# Binding beside a loop tryptophan: variants of a minibinder for a CDI immunity protein

A tryptophan, set among acidic residues in a loop, was the most distinctive feature of this site on a CDI immunity protein domain-containing protein from Laceyella. The site also included strands rich in glycine and nonpolar side chains. A 67-residue minibinder faced both regions, mainly through its first helix. Every structure, gain, loss and tie described here was computed rather than measured.

Target sequence: MYNHKEQTYKIFYDDKEKKDFMKYYFWHIGDGYFIDALNNFKDKSGFGIECVGILFRDDFDEWEEYRCKEDEVSLIKDYPAAEEDTMGYLSFKDFYNCLIDHSKEYIKKYPEHEEEVCKLLREIKVSLDINT

Starting binder: SLANYPVYIDEEIGLEEQIRSLKKERRRFKFLASQYAGDPELNKEALEKVEEFKERIEELLEELKKQ

This is the structural model for those sequences.
């Protein structure tokens, strides 16, 4: 019998936890979805599998209490992927820097996709309005 | 086809718990839609489920306001 609050999230704030989430996220979705995720991010659309995902503000309804701001993404790991529903936030700049880092790893494995990944990263940079 | 997996919500649990369950199911279908971005038929079916759950959540939220 569970006595738990509706719509409560455990919020994580620490930069190490956010970087750990990003490593887990790309491992969780796998190499097969890497380019699909970048295509969604280009359009400010979230991507996730089961209980783990990354969401933009427009992926939330207006009544959702923990909705991210217009210049950030939400990092979401819901039960049972975590012990309880958890959420963190990244600014678009920090999120983009994570995408760059993980794209370098992906390109090492799949150099035939380098041109496509770099094009998507440039499009994401424009879409998120990131300055240099 | 995604049509054959209705989520059964226990009406004997509290409204807040019913809403929580529906929100989780709705998010799962949003993620499914993201996975099917390249399959217009399945993407459309997943997004229709997302809208269906939104309507049910809104109905229960209105009911909760009356309490």
């Amino acid at each position: 019998m569970y006595n738990h609050k509706e719509q409560t999230y455990k919020i994580f704030y620490d930069d190490k936890e956010k970087k750990d989430f990003m490593k887990y996220y790309f491992w969780h979705i796998g190499d097969g979805y890497f380019i699909d995720a970048l295509n969604n991010f280009k359009d400010k659309s979230g991507f996730g599998i089961e209980c783990v995902g990354i969401l933009f503000r427009d992926d939330f309804d207006e009544w959702e209490e923990y909705r991210c701001k217009e210049d950030e993404v939400s990092l979401i790991k819901d039960y049972p992927a975590a012990e309880e529903d958890t959420m963190g936030y990244l600014s678009f700049k920090d999120f983009y820097n994570c995408l760059i880092d993980h794209s370098k790893e992906y390109i090492k494995k799949y150099p035939e996709h380098e041109e496509e990944v770099c094009k998507l990263l440039r499009e994401i940079k424009v879409s998120l309005d990131i300055n240099t | 086809s995604l049509a054959n997996y209705p989520v059964y919500i226990d009406e004997e649990i509290g409204l807040e718990e019913q809403i929580r369950s529906l929100k989780k199911e709705r998010r799962r279908f949003k993620f499914l839609a993201s996975q099917y971005a390249g399959d217009p038929e399945l993407n459309k079916e997943a997004l229709e489920k997302v809208e269906e759950f939104k309507e049910r959540i809104e109905e229960l939220l209105e009911e909760l306001k009356k309490q």

Each round altered the current lead, meaning the best design up to that point, and was compared with it.

## Along the first helix

In round 1, the E16Y, R20L, K24Y mutant was predicted to bind far less avidly than the starting design. Binder Glu16 had lacked a steady partner, Arg20 had rested against target Glu6, and Lys24 had formed a salt bridge with target Asp85. The variant could not be placed reliably. Losing that charge pair was a plausible cause, but the three changes were not separated.

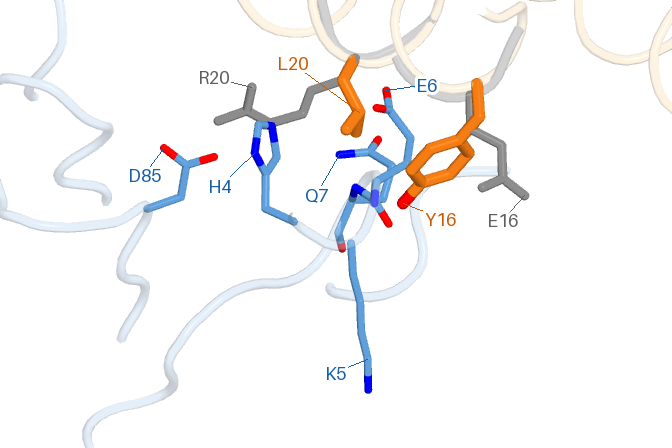
E16Y and R20L are overlaid on the earlier pose near target Lys5, Glu6 and Gln7, with old side chains gray, new ones orange and target residues blue. Only one of the repeated predictions is pictured each time, with dashes for its possible hydrogen bonds; the description keeps to bonds found in a majority of the models.

In round 2, K30Y with S34Y seemed to diminish predicted affinity. Binder Lys30 had hydrogen-bonded to the backbone of target Asp59, and Ser34 had touched target Phe47. No dependable binding arrangement emerged, so crowding by the two bulky rings remained a guess.

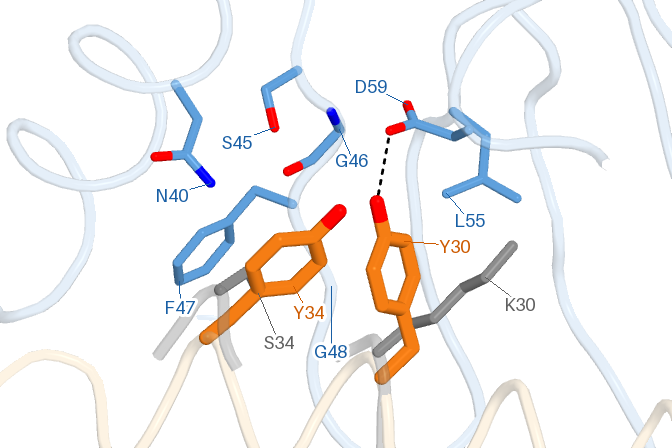
S34Y and K30Y are shown with target Asn40, Phe47 and Asp59.

Taken alone, the F31M variant of round 3 was expected to bind less tightly than the current lead. Binder Phe31 had spread across target Phe47, Gly48, Ile49, Glu50, Val52, Gly53 and Leu55. Methionine reached only the glycines and the valine, and binder Gln35 lost its hydrogen bond to the target's Gly48 backbone. Glycines leave a strand's backbone exposed, which probably suited a flat ring better than a flexible chain.

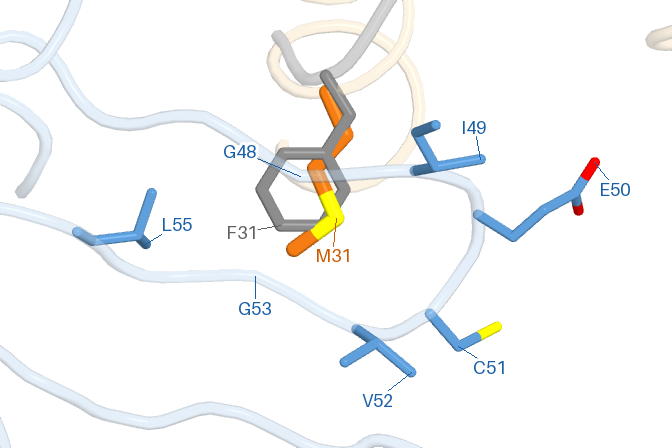
F31M is shown with target Gly48, Val52, Gly53 and Leu55.

In round 4, the E16R mutant was predicted to bind about as well as the current lead. Arginine reached target Tyr2, whereas glutamate had made no lasting contact. The added contact apparently counted for little, and the starting design stayed in place.

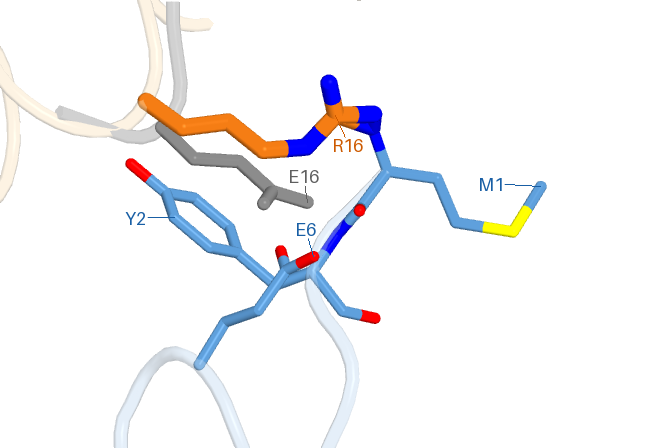
E16R is shown with target Met1, Tyr2 and Glu6.

## Target Asn40 and the tryptophan loop

In round 5, S34D with L61E seemed to enhance predicted affinity, and both were carried forward. Binder Asp34 kept serine's contact with target Phe47 and added a hydrogen bond to target Asn40, whose amide can donate to a carboxylate. On the second helix, binder Leu61 had leaned on target Trp63, and its replacement brought a negative charge close to target Asp61.

The binder also shifted, giving up the salt bridge from its Arg27 to target Glu64 and the hydrogen bonds from its Lys30 and Gln35 to the target backbone. The new hydrogen bond may have outweighed these costs, but neither change was tested alone.

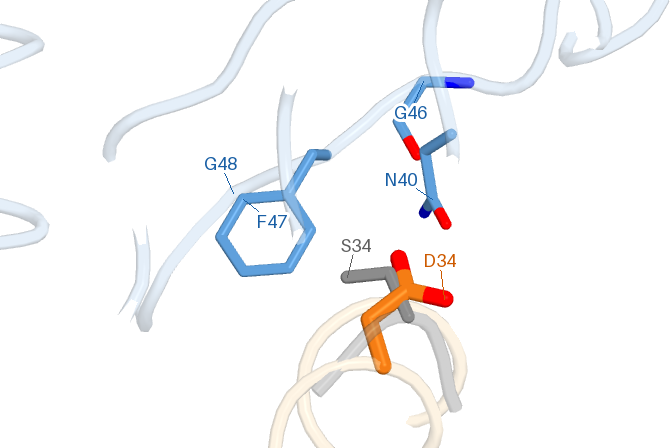
S34D is shown with target Asn40 and Phe47.

On its own, the R26N variant of round 6 was expected to bind less tightly than the new lead. Binder Arg26 had formed a salt bridge with target Asp61, which the shorter, neutral asparagine only grazed. Binder Arg27 regained target Glu64, evidently without making up the difference.

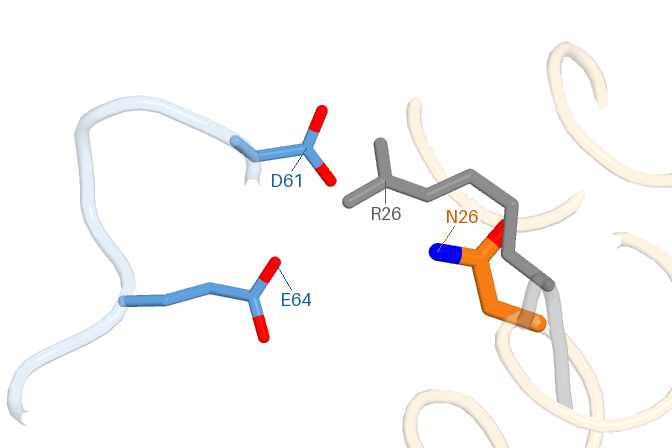
R26N is shown with target Asp61 and Glu64.

In round 7, the K23V mutant was predicted to bind more avidly, and it became the current lead. Binder Lys23, originally against target Trp63, had been pairing with target Asp61 in the shifted pose. Valine instead settled against the tryptophan, and binder Ile19 joined it from one helical turn away. Covering the indole ring with nonpolar side chains was probably worth more than a salt bridge to an aspartate already served by binder Arg26.

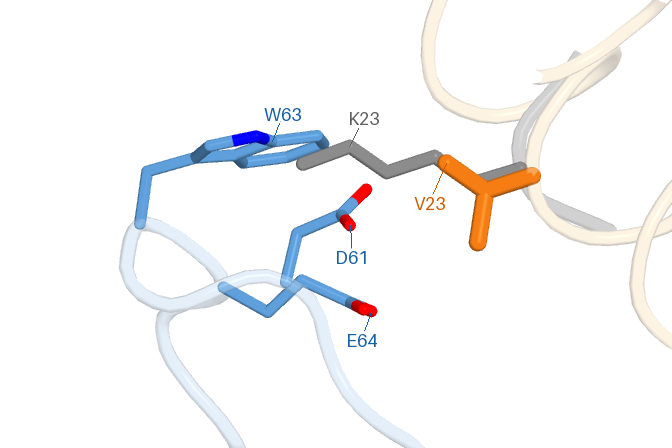
K23V is shown with target Asp61, Trp63 and Glu64.

## The acidic loops and target Tyr33

In round 8, K24N seemed to diminish predicted affinity sharply. Binder Lys24 had paired with target Asp85, while asparagine merely brushed target Gln7 and Tyr9. Binder Arg27 also lost its salt bridge to target Asp78, suggesting that the lysine helped hold a neighbouring charge pair in position.

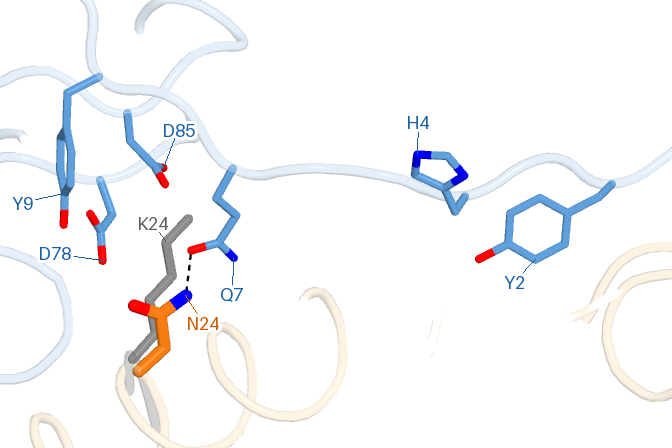
K24N is shown with target Gln7, Tyr9, Asp78 and Asp85.

Taken alone, the Q35Y variant of round 9 was expected to bind less tightly than the current lead. Tyrosine kept glutamine's contacts with target Tyr33 and Ile49 and added a backbone hydrogen bond with the former, while binder Arg20 picked up target Gln7. These contacts did not explain the decline.

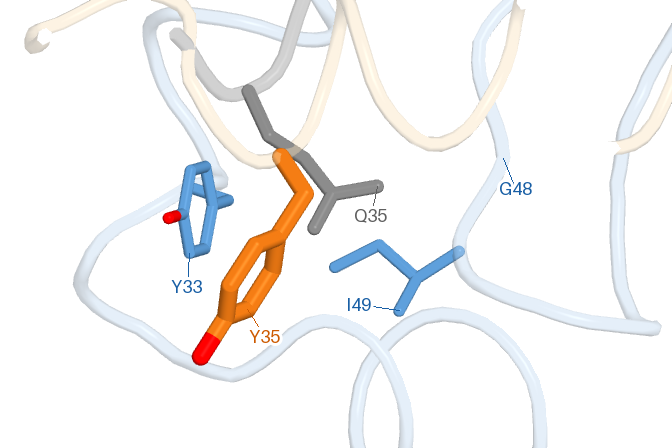
Q35Y is shown with target Tyr33, Gly48 and Ile49.

In round 10, the E17R, R26D mutant was predicted to bind far less avidly. Binder position 17 lost only a glancing contact with target Lys5, but position 26 lost its salt bridge to target Asp61. Binder Phe31 also slipped off target Ile49, although Arg27 recovered target Glu64. An aspartate facing an acidic loop could explain a steeper fall than asparagine had caused, though E17R may have contributed.

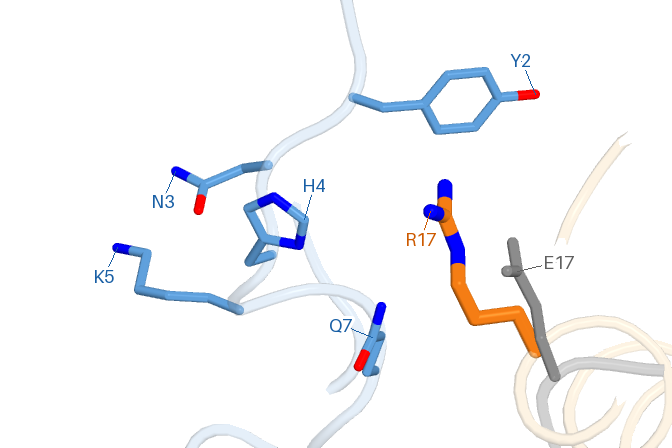
E17R is shown with target His4, Lys5 and Gln7.

## The nonpolar patches and target Asp85

In round 11, V23D seemed to diminish computed affinity greatly. Binder Val23 had lain against target Trp63, and with aspartate there the complex could not be modelled with confidence. A carboxylate probably made a poor cover for the ring, especially near target Asp61 and Glu64.

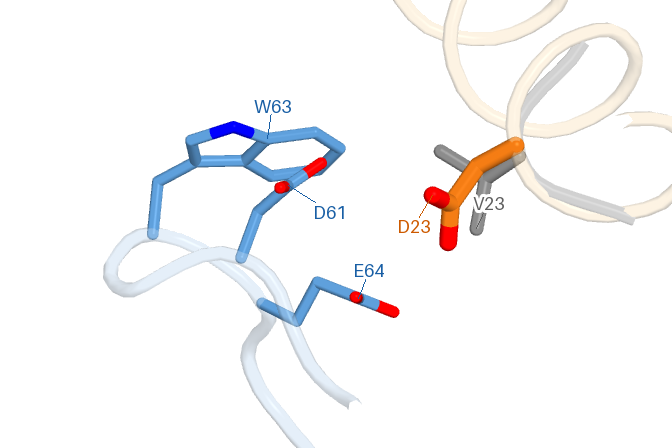
V23D is overlaid on the earlier pose beside target Asp61, Trp63 and Glu64.

The I19W, V23A, F31V variant of round 12 was expected to bind much less tightly than the current lead. Binder Trp19 and Ala23 still met target Trp63, but Val31 touched only target Leu55 and Asp59, abandoning most of the phenylalanine's patch. The binder moved: its Tyr5 and Tyr8 found new contacts, while its Asp34 left target Asn40 and Phe47. The missing ring was a likely contributor, although this round could not apportion blame.

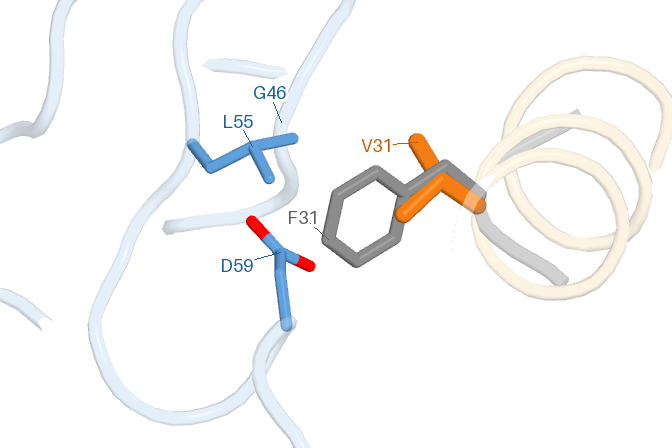
F31V is shown near target Gly46, Leu55 and Asp59, with the old binder overlaid on the new pose.

In round 13, the K24F mutant was predicted to bind far less avidly. Phenylalanine found no stable partner to replace the salt bridge with target Asp85, and new hydrogen bonds from binder Lys30 and Asp34 to the target backbone did not compensate. A polar and an aromatic replacement had now both fared badly, pointing to a need for lysine's charge and reach.

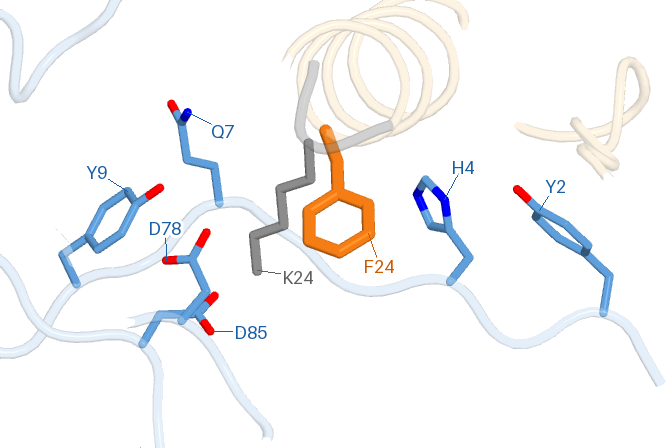
K24F is shown with target Tyr9, Asp78 and Asp85.

In round 14, F31V by itself seemed to diminish predicted affinity severely. The ring had covered target Phe47, Gly48, Ile49, Gly53 and Leu55, and without it the binder had no reliable placement. Valine, shorter than methionine and less suited to a helix, presumably could not span this surface. Being nonpolar appeared insufficient here.

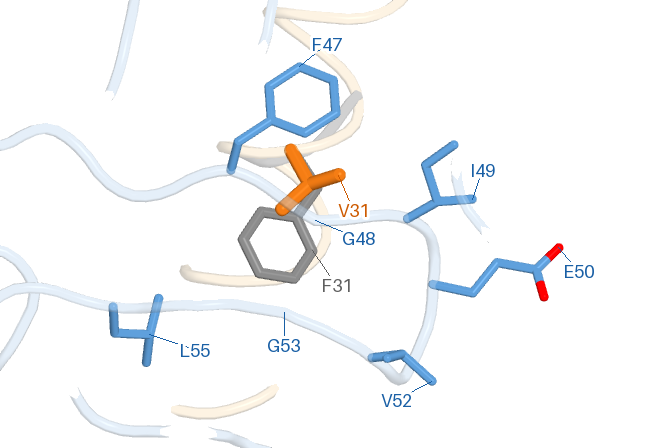
F31V is overlaid on the earlier pose beside target Phe47, Gly48, Ile49, Gly53 and Leu55.

## Polar contacts around the strands

The Y8R, D34E variant of round 15 was expected to bind much less tightly than the current lead. Binder loop position 8 had no steady target contact before or after, and Glu34 preserved aspartate's contacts with target Asn40 and Phe47. Binder Lys30 even gained a salt bridge to target Asp59, so the contacts left this large loss unexplained.

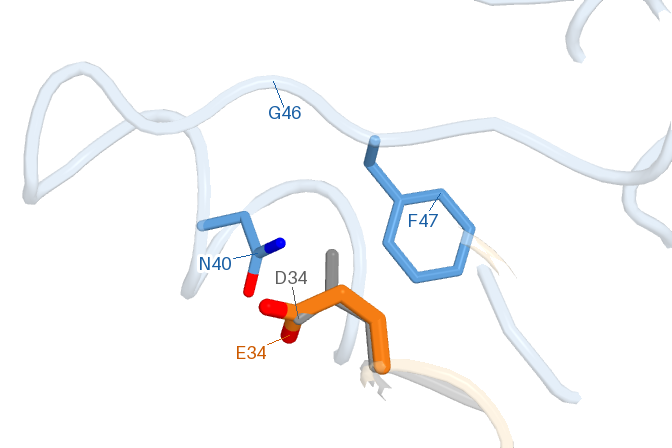
D34E is shown with target Asn40, Gly46 and Phe47.

In round 16, the E17D, R28K, A37K mutant was predicted to bind more avidly, and all three changes were kept. Binder Asp17 gave up a faint contact with target Lys5. Binder Lys28 lay against target Glu50, which arginine had only skimmed, and Lys37 reached from a loop to hydrogen-bond with target Asn40, where alanine had lacked a partner. Binder Lys30 also gained a hydrogen bond to the target's Gly46 backbone. These additions around the nonpolar patch plausibly helped, but no single change could be credited.

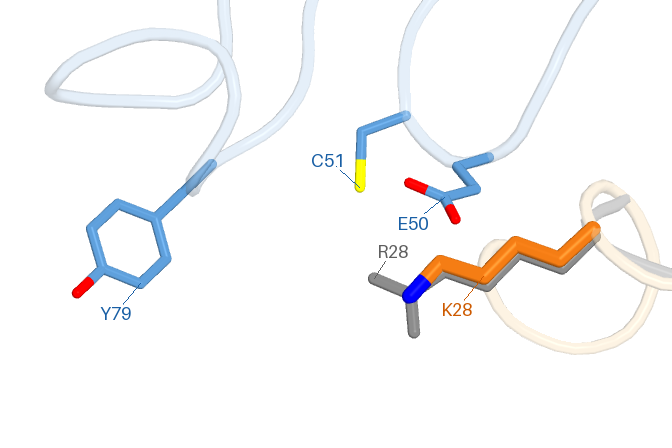
R28K is shown with target Glu50, Cys51 and Tyr79.

In round 17, R27M seemed to diminish predicted affinity. Methionine retained arginine's packing against target Leu55 but lost the hydrogen bond to target Tyr9 and the salt bridge to target Asp78. Binder Gln35 also lost its bond to the target's Gly48 backbone, which had reappeared in the current lead. Arginine seemingly contributed through its charged tip as well as its nonpolar stem.

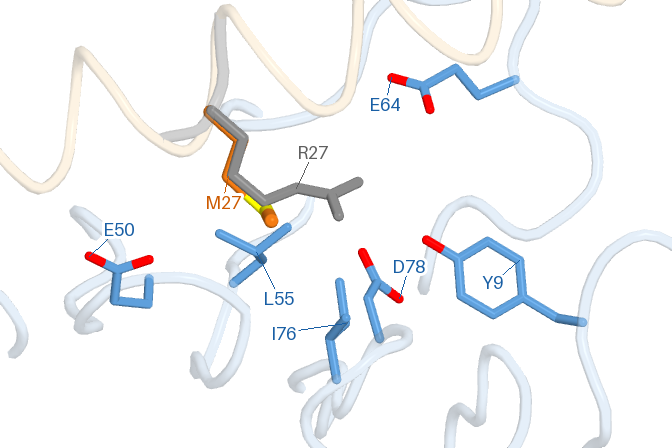
R27M is shown with target Tyr9, Leu55 and Asp78.

## The whole interface

The best design came from round 16 and carried E17D, K23V, R28K, S34D, A37K and L61E. It was predicted to bind far better than the start, with a confidently modelled interface.

Final binder: SLANYPVYIDEEIGLEDQIRSLVKERRKFKFLADQYKGDPELNKEALEKVEEFKERIEELEEELKKQ

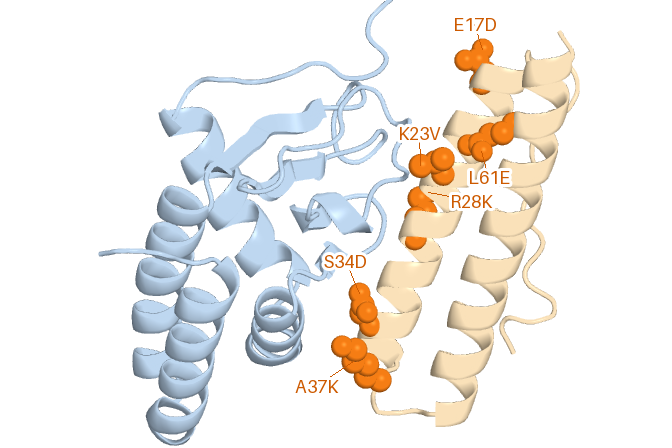
The final complex is shown with the target pale blue, the binder pale orange and the side chains that differ from the start as orange spheres.

The predictions favored two nonpolar contacts on the binder: a broad ring, Phe31, over the glycine-bearing strands, and aliphatic Val23 with Ile19 against target Trp63. They also favored long, positive side chains at binder positions 24, 26 and 27, paired with target Asp85, Asp61 and Asp78 respectively. Binder Asp34 and Lys37 at target Asn40, Lys28 at target Glu50, and Glu61 at target Trp63 were supported only in combinations.

The predictions disfavored shrinking the binder's Phe31, neutralizing any of those three basic residues, putting aspartate at position 23 or probably 26, and replacing Gln35 with tyrosine. Extra contacts elsewhere did not make up for losing the ring or those charge pairs.